# Nanobody substitutions against ribonuclease P protein component

The target was the ribonuclease P protein component of Candidatus Aquiluna sp. UB-MaderosW2red.

Target sequence: MLSRGFRLTGGDEIREVVKLGLRTSNQHLTLHYMISEQPKFAIVVSRAVGGAVQRNLLKRRARSAIFEIMSVQPVGLNAVLRLRPGSAKASYAEFLTSISALIKKATQ

Starting nanobody (numbered sequentially along the chain, as is the target): QVQLVESGGGLVQPGGRLRLSCAASGFTFSSYNMQWYRQSPGTERELVAAILYSGRRTDYGDSVKGRFTISRDNAKTTVYLEMNSLKPEDTATYYCSAVKGSTRYWGRGTQVTVSS

In silico complex, binder last:
């Protein structure tokens, strides 16, 4: 379930979505996306966020948020979440709301 | 071999309309998502419109939403772009693209020029 539905896996695929896809942003992240049959997500954390420990924590929080959102209403996107420094200061609830809002905008 | 051939471009006045077609051959069209991109000199290629292989979902860049409509006809192996209320900033070479997983094909492009 998790690996099947949530992983955009190749550097080339990630680069393609960033270069050729649509985008939408808020203070916590930029979402690069293309519509697709199945949900596949990659997470990129800005170096400005902090050191490796903090960046890995944010990646884990983002994966948890995506899993939670897709468990309620799976939607087909090839997407890259580019996390901005502001996301490090957000509560999980704020972060979840922020990601959900951009995904909803991308799927309308 | 794979071919994507765009047609329907041309010169049109602001506020005008055009319909682009992209005829596809050499692959199983009905299993590919289809997209339109555009590019002006000195800029990067940008996604204009996309349609899933089923035809059930479409998406558009913000600058064209409400003015452009993508559609496909799997029997004719053709994707279309209806462009209404054209503006000078829509001037670009328009490219058809077919994508399935990591496989992507590009057409050669057709020129659209919006000018008085």
């Amino acid at each position: 379930m998790l690996s099947r539905g949530f992983r955009l896996t190749g550097g080339d695929e990630i680069r393609e979505v960033v270069k050729l896809g649509l985008r939408t942003s808020n203070q916590h992240l930029t979402l690069h996306y293309m519509i697709s049959e199945q949900p596949k997500f990659a997470i990129v954390v800005s170096r400005a966020v902090g050191g490796a420990v903090q960046r890995n924590l944010l990646k884990r929080r983002a994966r948890s948020a995506i899993f939670e959102i897709m468990s309620v209403q799976p939607v087909g996107l090839n997407a890259v979440l580019r996390l901005r420094p502001g996301s490090a200061k957000a509560s999980y609830a704020e972060f979840l709301t922020s990601i959900s809002a951009l995904i909803k905008k991308a799927t309308q | 071999q794979v071919q994507l051939v765009e047609s329907g471009g041309g010169l049109v006045q602001p506020g005008g309309r055009l319909r682009l077609s992209c005829a596809a051959s050499g692959f199983t069209f009905s299993s590919y998502n289809m997209q339109w991109y555009r590019q002006s000199p000195g800029t990067e290629r940008e996604l204009v419109a996309a349609i899933l292989y089923s035809g059930r979902r479409t998406d558009y860049g913000d600058s064209v939403k409400g003015r452009f409509t993508i559609s496909r006809d799997n029997a004719k192996t053709t994707v279309y772009l209806e462009m209404n209320s054209l503006k000078p900033e829509d001037t670009a070479t328009y490219y058809c693209s077919a994508v399935k997983g990591s496989t992507r094909y590009w057409g050669r492009g057709t020129q659209v020029t919006v000018s008085s």

Nothing was tested at the bench, and all structures and effects on binding are computed predictions.

## N33->Q

Taken alone, N33->Q was predicted to bind more tightly than the starting design. In the binder's CDR1, N33 had made no consistent contact. Glutamine, one methylene longer, formed a hydrogen bond to the backbone of target strand residue I35. That extra reach probably outweighed the loss of a hydrogen bond between binder Y37 and the backbone of target L20. This candidate became the current lead.

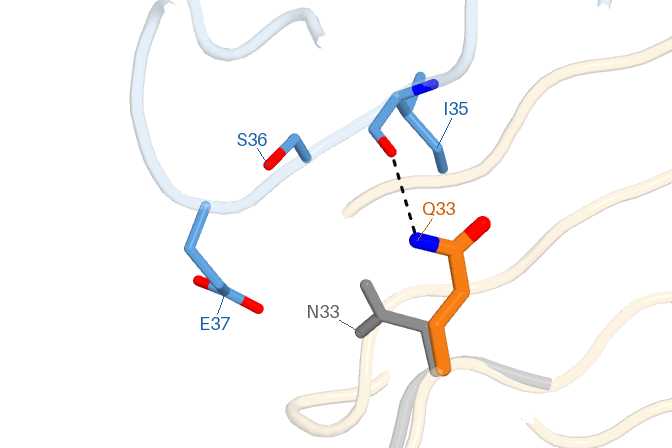
N33->Q near target I35, S36 and E37, with the old side chain in gray, the new one in orange and target residues in blue. Only one of the repeated predictions is pictured each time, with dashes for its possible hydrogen bonds; the discussion ignores those that don't recur across predictions.

## T58->I/G101->K

The predicted consequence of T58->I/G101->K was weaker binding than the current lead's. Binder position 58, in CDR2, only grazed target I35 with either side chain. In CDR3, G101 had brushed target E13, and lysine brushed both E13 and E16 without forming a salt bridge. Binder Y37 regained its hydrogen bond, so the contacts did not explain the decline. The pair was dropped.

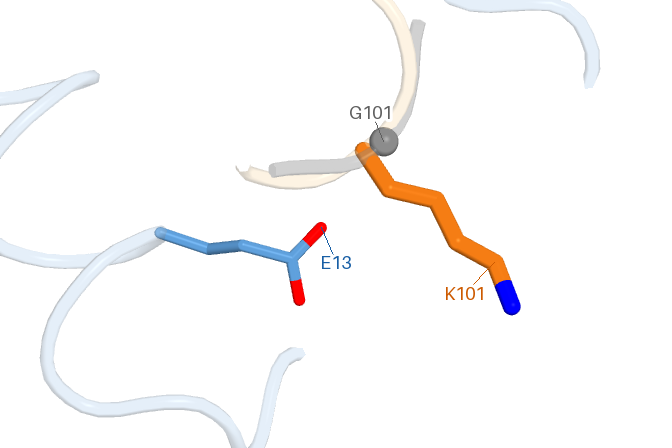
G101->K beside target E13.

## Y53->D/R57->E

With Y53->D/R57->E in place, modelled binding was far weaker than for the current lead. In CDR2, binder Y53 had rested against target E37, and aspartate put a like charge beside that glutamate. Binder R57 had lain against target I35 and hydrogen-bonded to the backbone of G76, whereas glutamate only skimmed both.

Charge repulsion and the lost arginine contacts could each have contributed. Hydrogen bonds gained from binder Y37 to target L20 and from binder S54 to target E37 did not compensate, and neither substitution was kept.

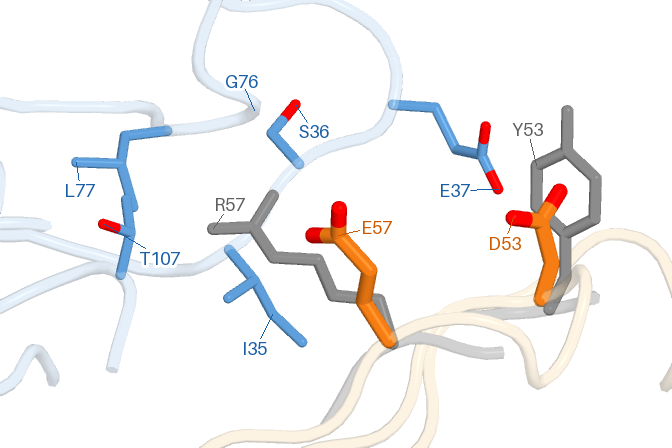
Y53->D/R57->E, with target residues including I35, E37 and G76.

## D59->S

In comparison to the current lead, the binder carrying D59->S showed a predicted gain in affinity. Both side chains at this CDR2 position sat against target I35, and binder framework residue L47 gained contact with target G21. Burying a carboxylate beside a hydrophobic residue is costly, so a small, neutral serine may have been easier to accommodate. This candidate became the current lead.

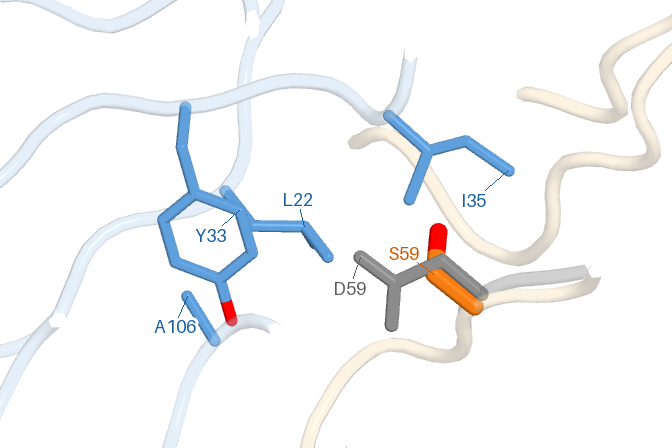
D59->S among target L22, Y33, I35 and A106.

## Y53->M/V99->K

Variant Y53->M/V99->K gave a predicted affinity gain over the current lead. Methionine preserved binder position 53's contact with target E37. In CDR3, V99 had made no lasting contact, while lysine formed a salt bridge with target helix residue E16 and lay against M34. Binder Y37 also recovered its hydrogen bond to target L20.

Lysine plausibly suited this site by offering a hydrocarbon stem to the methionine and a positive tip to the glutamate, although neither substitution was tried alone. Both were carried forward in the current lead.

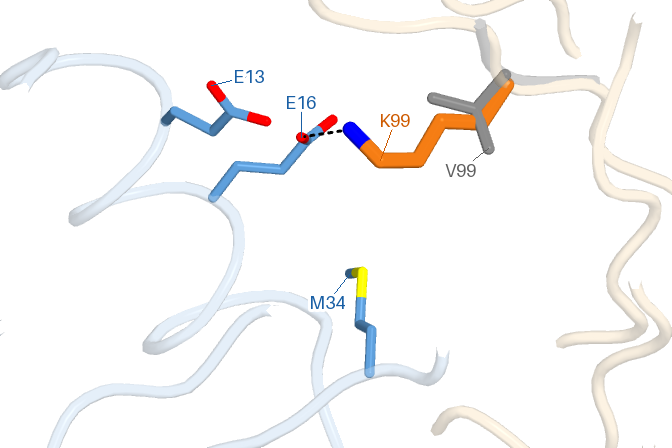
V99->K near target E13, E16 and M34.

## R57->F/R104->M

Taken together, R57->F/R104->M was predicted to bind far less tightly than the current lead. Binder R57 had contacted target I35 and hydrogen-bonded to the backbones of S36 and G76. Phenylalanine, which cannot donate such bonds, merely brushed I35. In CDR3, methionine kept R104's contact with target L20 but lost its salt bridge to E16. Binder S59 also slipped off target I35.

Hydrophobic side chains apparently could not replace the arginines' polar contacts, though the share of each was unclear. The pair was discarded.

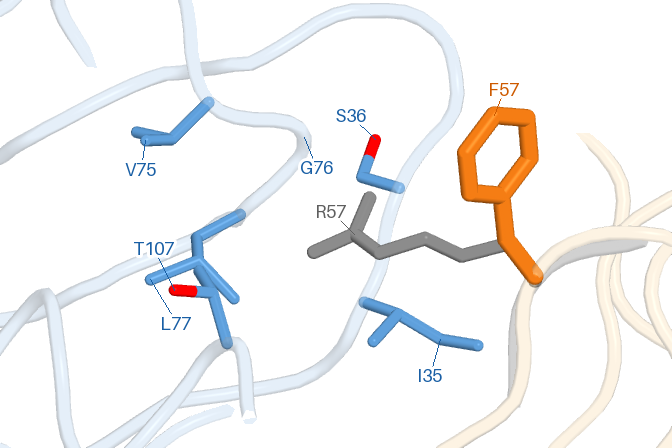
R57->F, with target residues including I35, S36 and G76.

## L52->H

The computed consequence of L52->H was weakened binding. Binder L52, in CDR2, had stretched across target I35, S36 and E37. Histidine kept the I35 contact and hydrogen-bonded to E37, but no longer covered S36. Binder Q33 settled against target I35, while binder A50 lost that residue and binder R104 and W106 both lost target L20. The polar ring may have shifted the binder enough to loosen distant hydrophobic contacts. The current lead kept leucine.

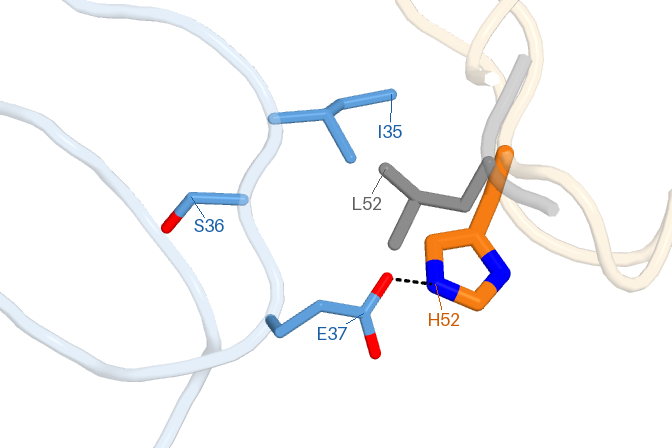
L52->H beside target I35, S36 and E37.

## L52->Y/T58->P

With L52->Y/T58->P in place, predicted binding was much weaker than for the current lead. Tyrosine covered the same target stretch as leucine and added hydrogen bonds to the backbones of S36 and G76. Proline gave up binder T58's slight contact with target I35. Binder Q33 gained contact with I35, while binder R57 lost it.

The ring may have crowded R57, whose backbone partners it shared, or proline may have distorted CDR2. Neither substitution was retained.

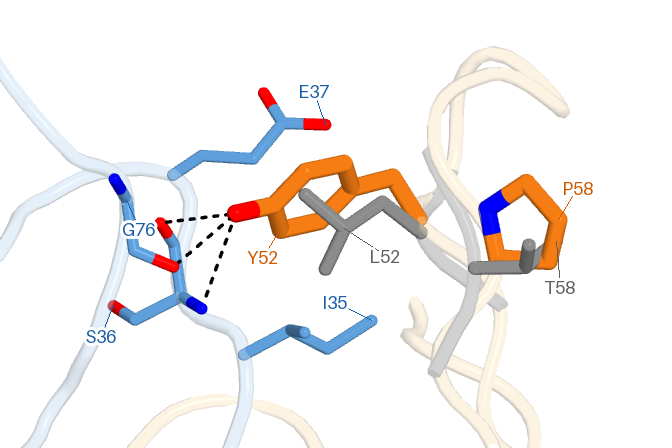
L52->Y/T58->P near target I35, S36, E37 and G76.

## L52->Y

Compared with the current lead, the binder carrying only L52->Y showed a large predicted loss of affinity, so tyrosine was damaging even without the proline. It still spanned target I35 to E37, this time with a hydrogen bond to the E37 backbone. Binder Q33 again gained contact with target I35, but binder M53 came away from target E37 and binder S59 from I35.

Like histidine, tyrosine seemed to gain a hydrogen bond at the expense of its neighbours' fit. Leucine stayed.

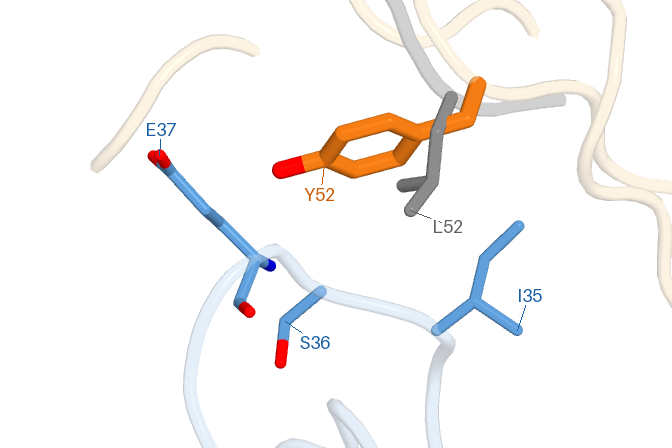
L52->Y against target I35, S36 and E37.

## G101->K

Variant G101->K came out at about parity with the current lead in predicted affinity. Glycine and lysine at this binder position both lay at the fringe of target E13 and E16, and the added charge formed no salt bridge. This hinted that T58->I had caused the earlier pair's decline, although that pair was made on a different lead. The substitution was not adopted.

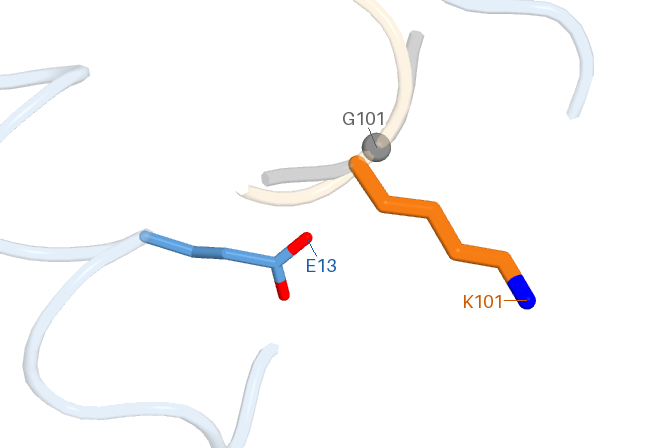
G101->K near target E13.

## S59->I/K99->Y

Taken as a pair, S59->I/K99->Y was expected to bind less tightly than the current lead. Isoleucine widened binder position 59's contact from target I35 to include L22, Y33 and M34. Tyrosine at binder position 99 lay against target E16 and M34 but could not reproduce lysine's salt bridge.

The missing charge was a plausible cause, though crowding by isoleucine could not be excluded. Broader contact did not in itself help, and the current lead stood.

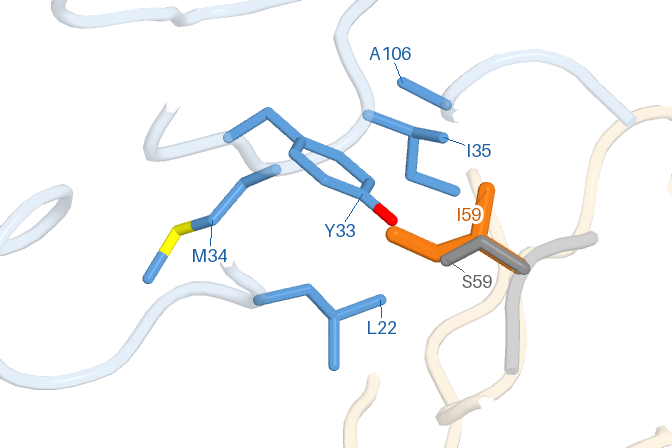
S59->I, with target residues including L22, Y33, M34 and I35.

## G101->E

The predicted consequence of G101->E was essentially preserved binding. Glycine had only grazed target E13 and E16, and glutamate made no persistent contact. Since either charge was tolerated, binder position 101 probably lay too far toward solvent to matter much. The current lead kept glycine.

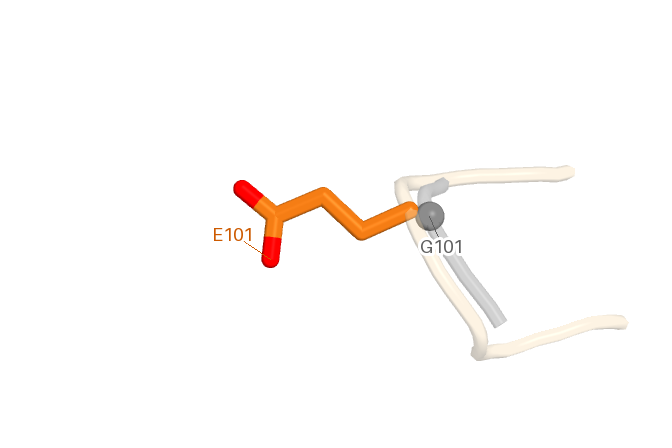
G101->E, with no target residue close enough to be drawn.

## R57->Y

With R57->Y in place, computed binding was weaker than for the current lead. Tyrosine lost arginine's hydrogen bonds to the backbones of target S36 and G76 and kept only a glancing contact with I35. This lone substitution showed that binder R57 mattered in its own right, probably because its flexible stem and branched donor group could reach loop carbonyls that a rigid phenol could not. Arginine was retained.

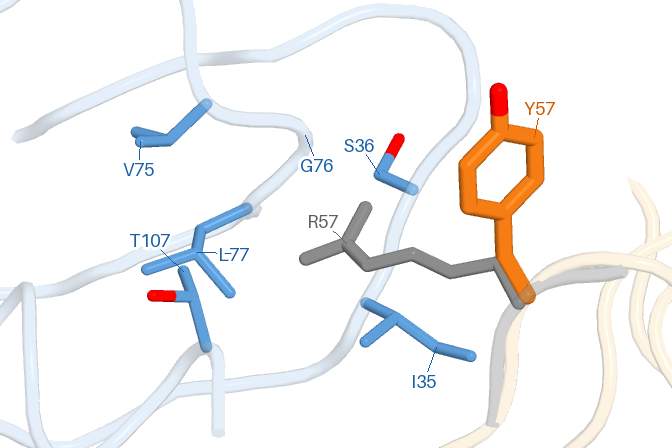
R57->Y, with target residues including I35, S36 and G76.

## A50->Y/R104->K

Relative to the current lead, the binder carrying A50->Y/R104->K showed a large modelled loss of affinity. In CDR2, A50 had sat against target I35, and tyrosine extended to M34 as well. Lysine at binder position 104 kept the salt bridge with target E16 but lost L20, as did binder W106. Binder Q33 lost its hydrogen bond to target I35, and binder K99 left target M34 to lie against E16.

The bulky tyrosine may have displaced its neighbours, or lysine may have covered L20 too poorly. Both substitutions were set aside.

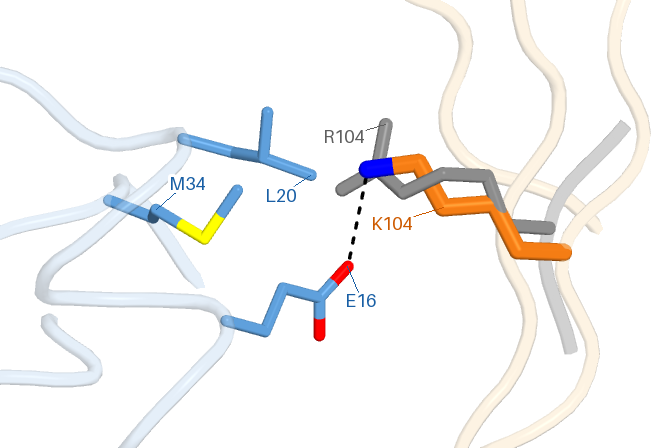
R104->K near target E16, L20 and M34.

## L52->V/R57->K

Variant L52->V/R57->K gave a predicted affinity loss against the current lead. The shorter valine kept target I35 and E37 but missed S36. Lysine only skimmed target I35, V75 and G76, making neither of arginine's backbone hydrogen bonds. A new bond from the backbone of binder M53 to target E37 did not make up the difference.

Preserving hydrophobicity and charge seemed insufficient without the original shapes. Neither substitution was carried forward.

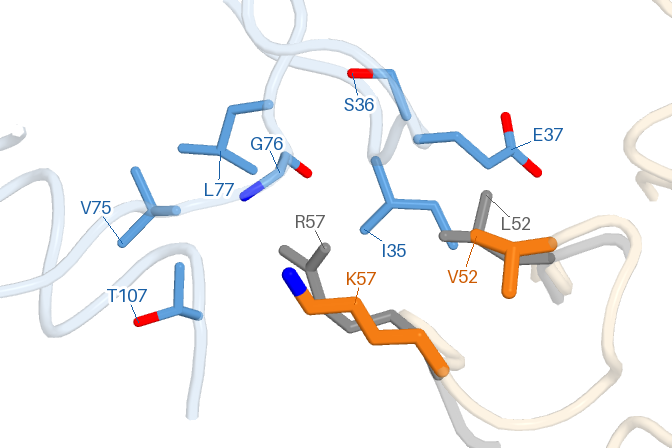
L52->V/R57->K, with target residues including I35, S36, E37, V75 and G76.

## I51->Y/R104->T

Taken together, I51->Y/R104->T was predicted to bind far more weakly than the current lead. Binder I51, in CDR2, had been marginally in contact with target I35, while binder R104 had engaged target E16 and L20. The complex could not be modelled reliably, so no new contacts could be read. Threonine lacks arginine's charge and reach, and tyrosine might have disturbed CDR2, but both explanations were conjecture. The pair was dropped.

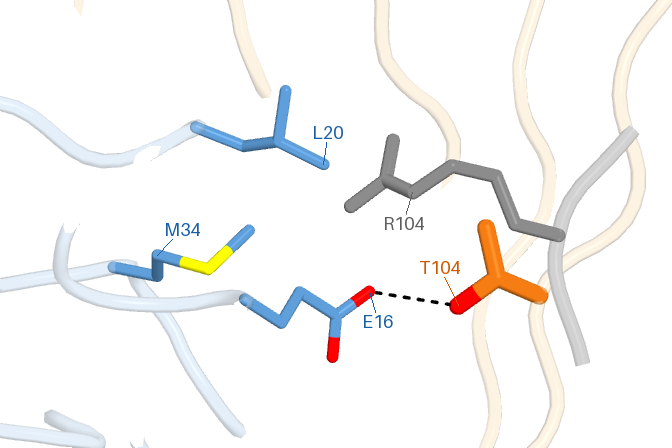
R104->T, with target E16, L20 and M34.

## Final design

The best design carried N33->Q/Y53->M/D59->S/V99->K. It was predicted to bind far better than the starting nanobody, with a confidently modelled interface.

Final sequence: QVQLVESGGGLVQPGGRLRLSCAASGFTFSSYQMQWYRQSPGTERELVAAILMSGRRTSYGDSVKGRFTISRDNAKTTVYLEMNSLKPEDTATYYCSAKKGSTRYWGRGTQVTVSS

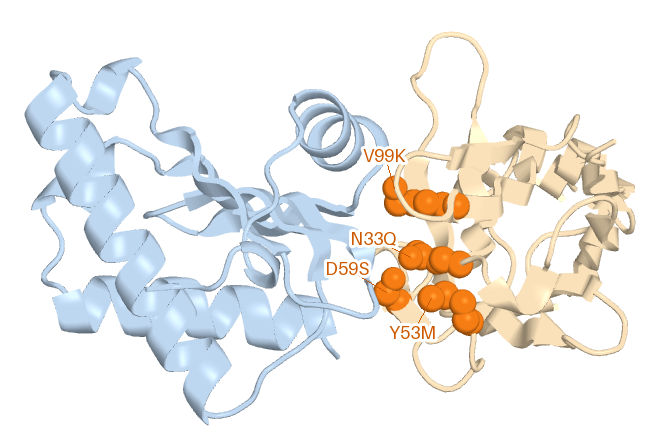
The final complex, with the target in pale blue, the binder in pale orange and side chains that differ from the start as orange spheres.

## What the predictions favored on this target

Around target I35, the predictions favored a close fit from binder A50, L52 and S59, with neutral serine preferred to aspartate at 59. Backbone hydrogen bonds came from binder Q33 to target I35 and from binder R57 to target S36 and G76. Every candidate that replaced L52 or R57 fared worse. Beside target E37, binder position 53 accepted methionine or tyrosine.

At the target helix, the predictions favored long, positive side chains at binder positions 99 and 104, which paired with target E16 while resting against M34 and L20, respectively. The support here came from paired substitutions only. Binder framework residues completed the interface, with Y37 and W106 on target L20, L47 on target G21 and L22, and D62 in a salt bridge with target K105. Binder position 101 tolerated either charge.

The predictions argued against rings at binder positions 52 and 57. Less certainly, they also disfavored an acid near target E37, bulk at binder position 50, changes to binder T58 and giving up a salt bridge to target E16. Added hydrogen bonds or wider contact tended not to pay when existing contacts were sacrificed in several places.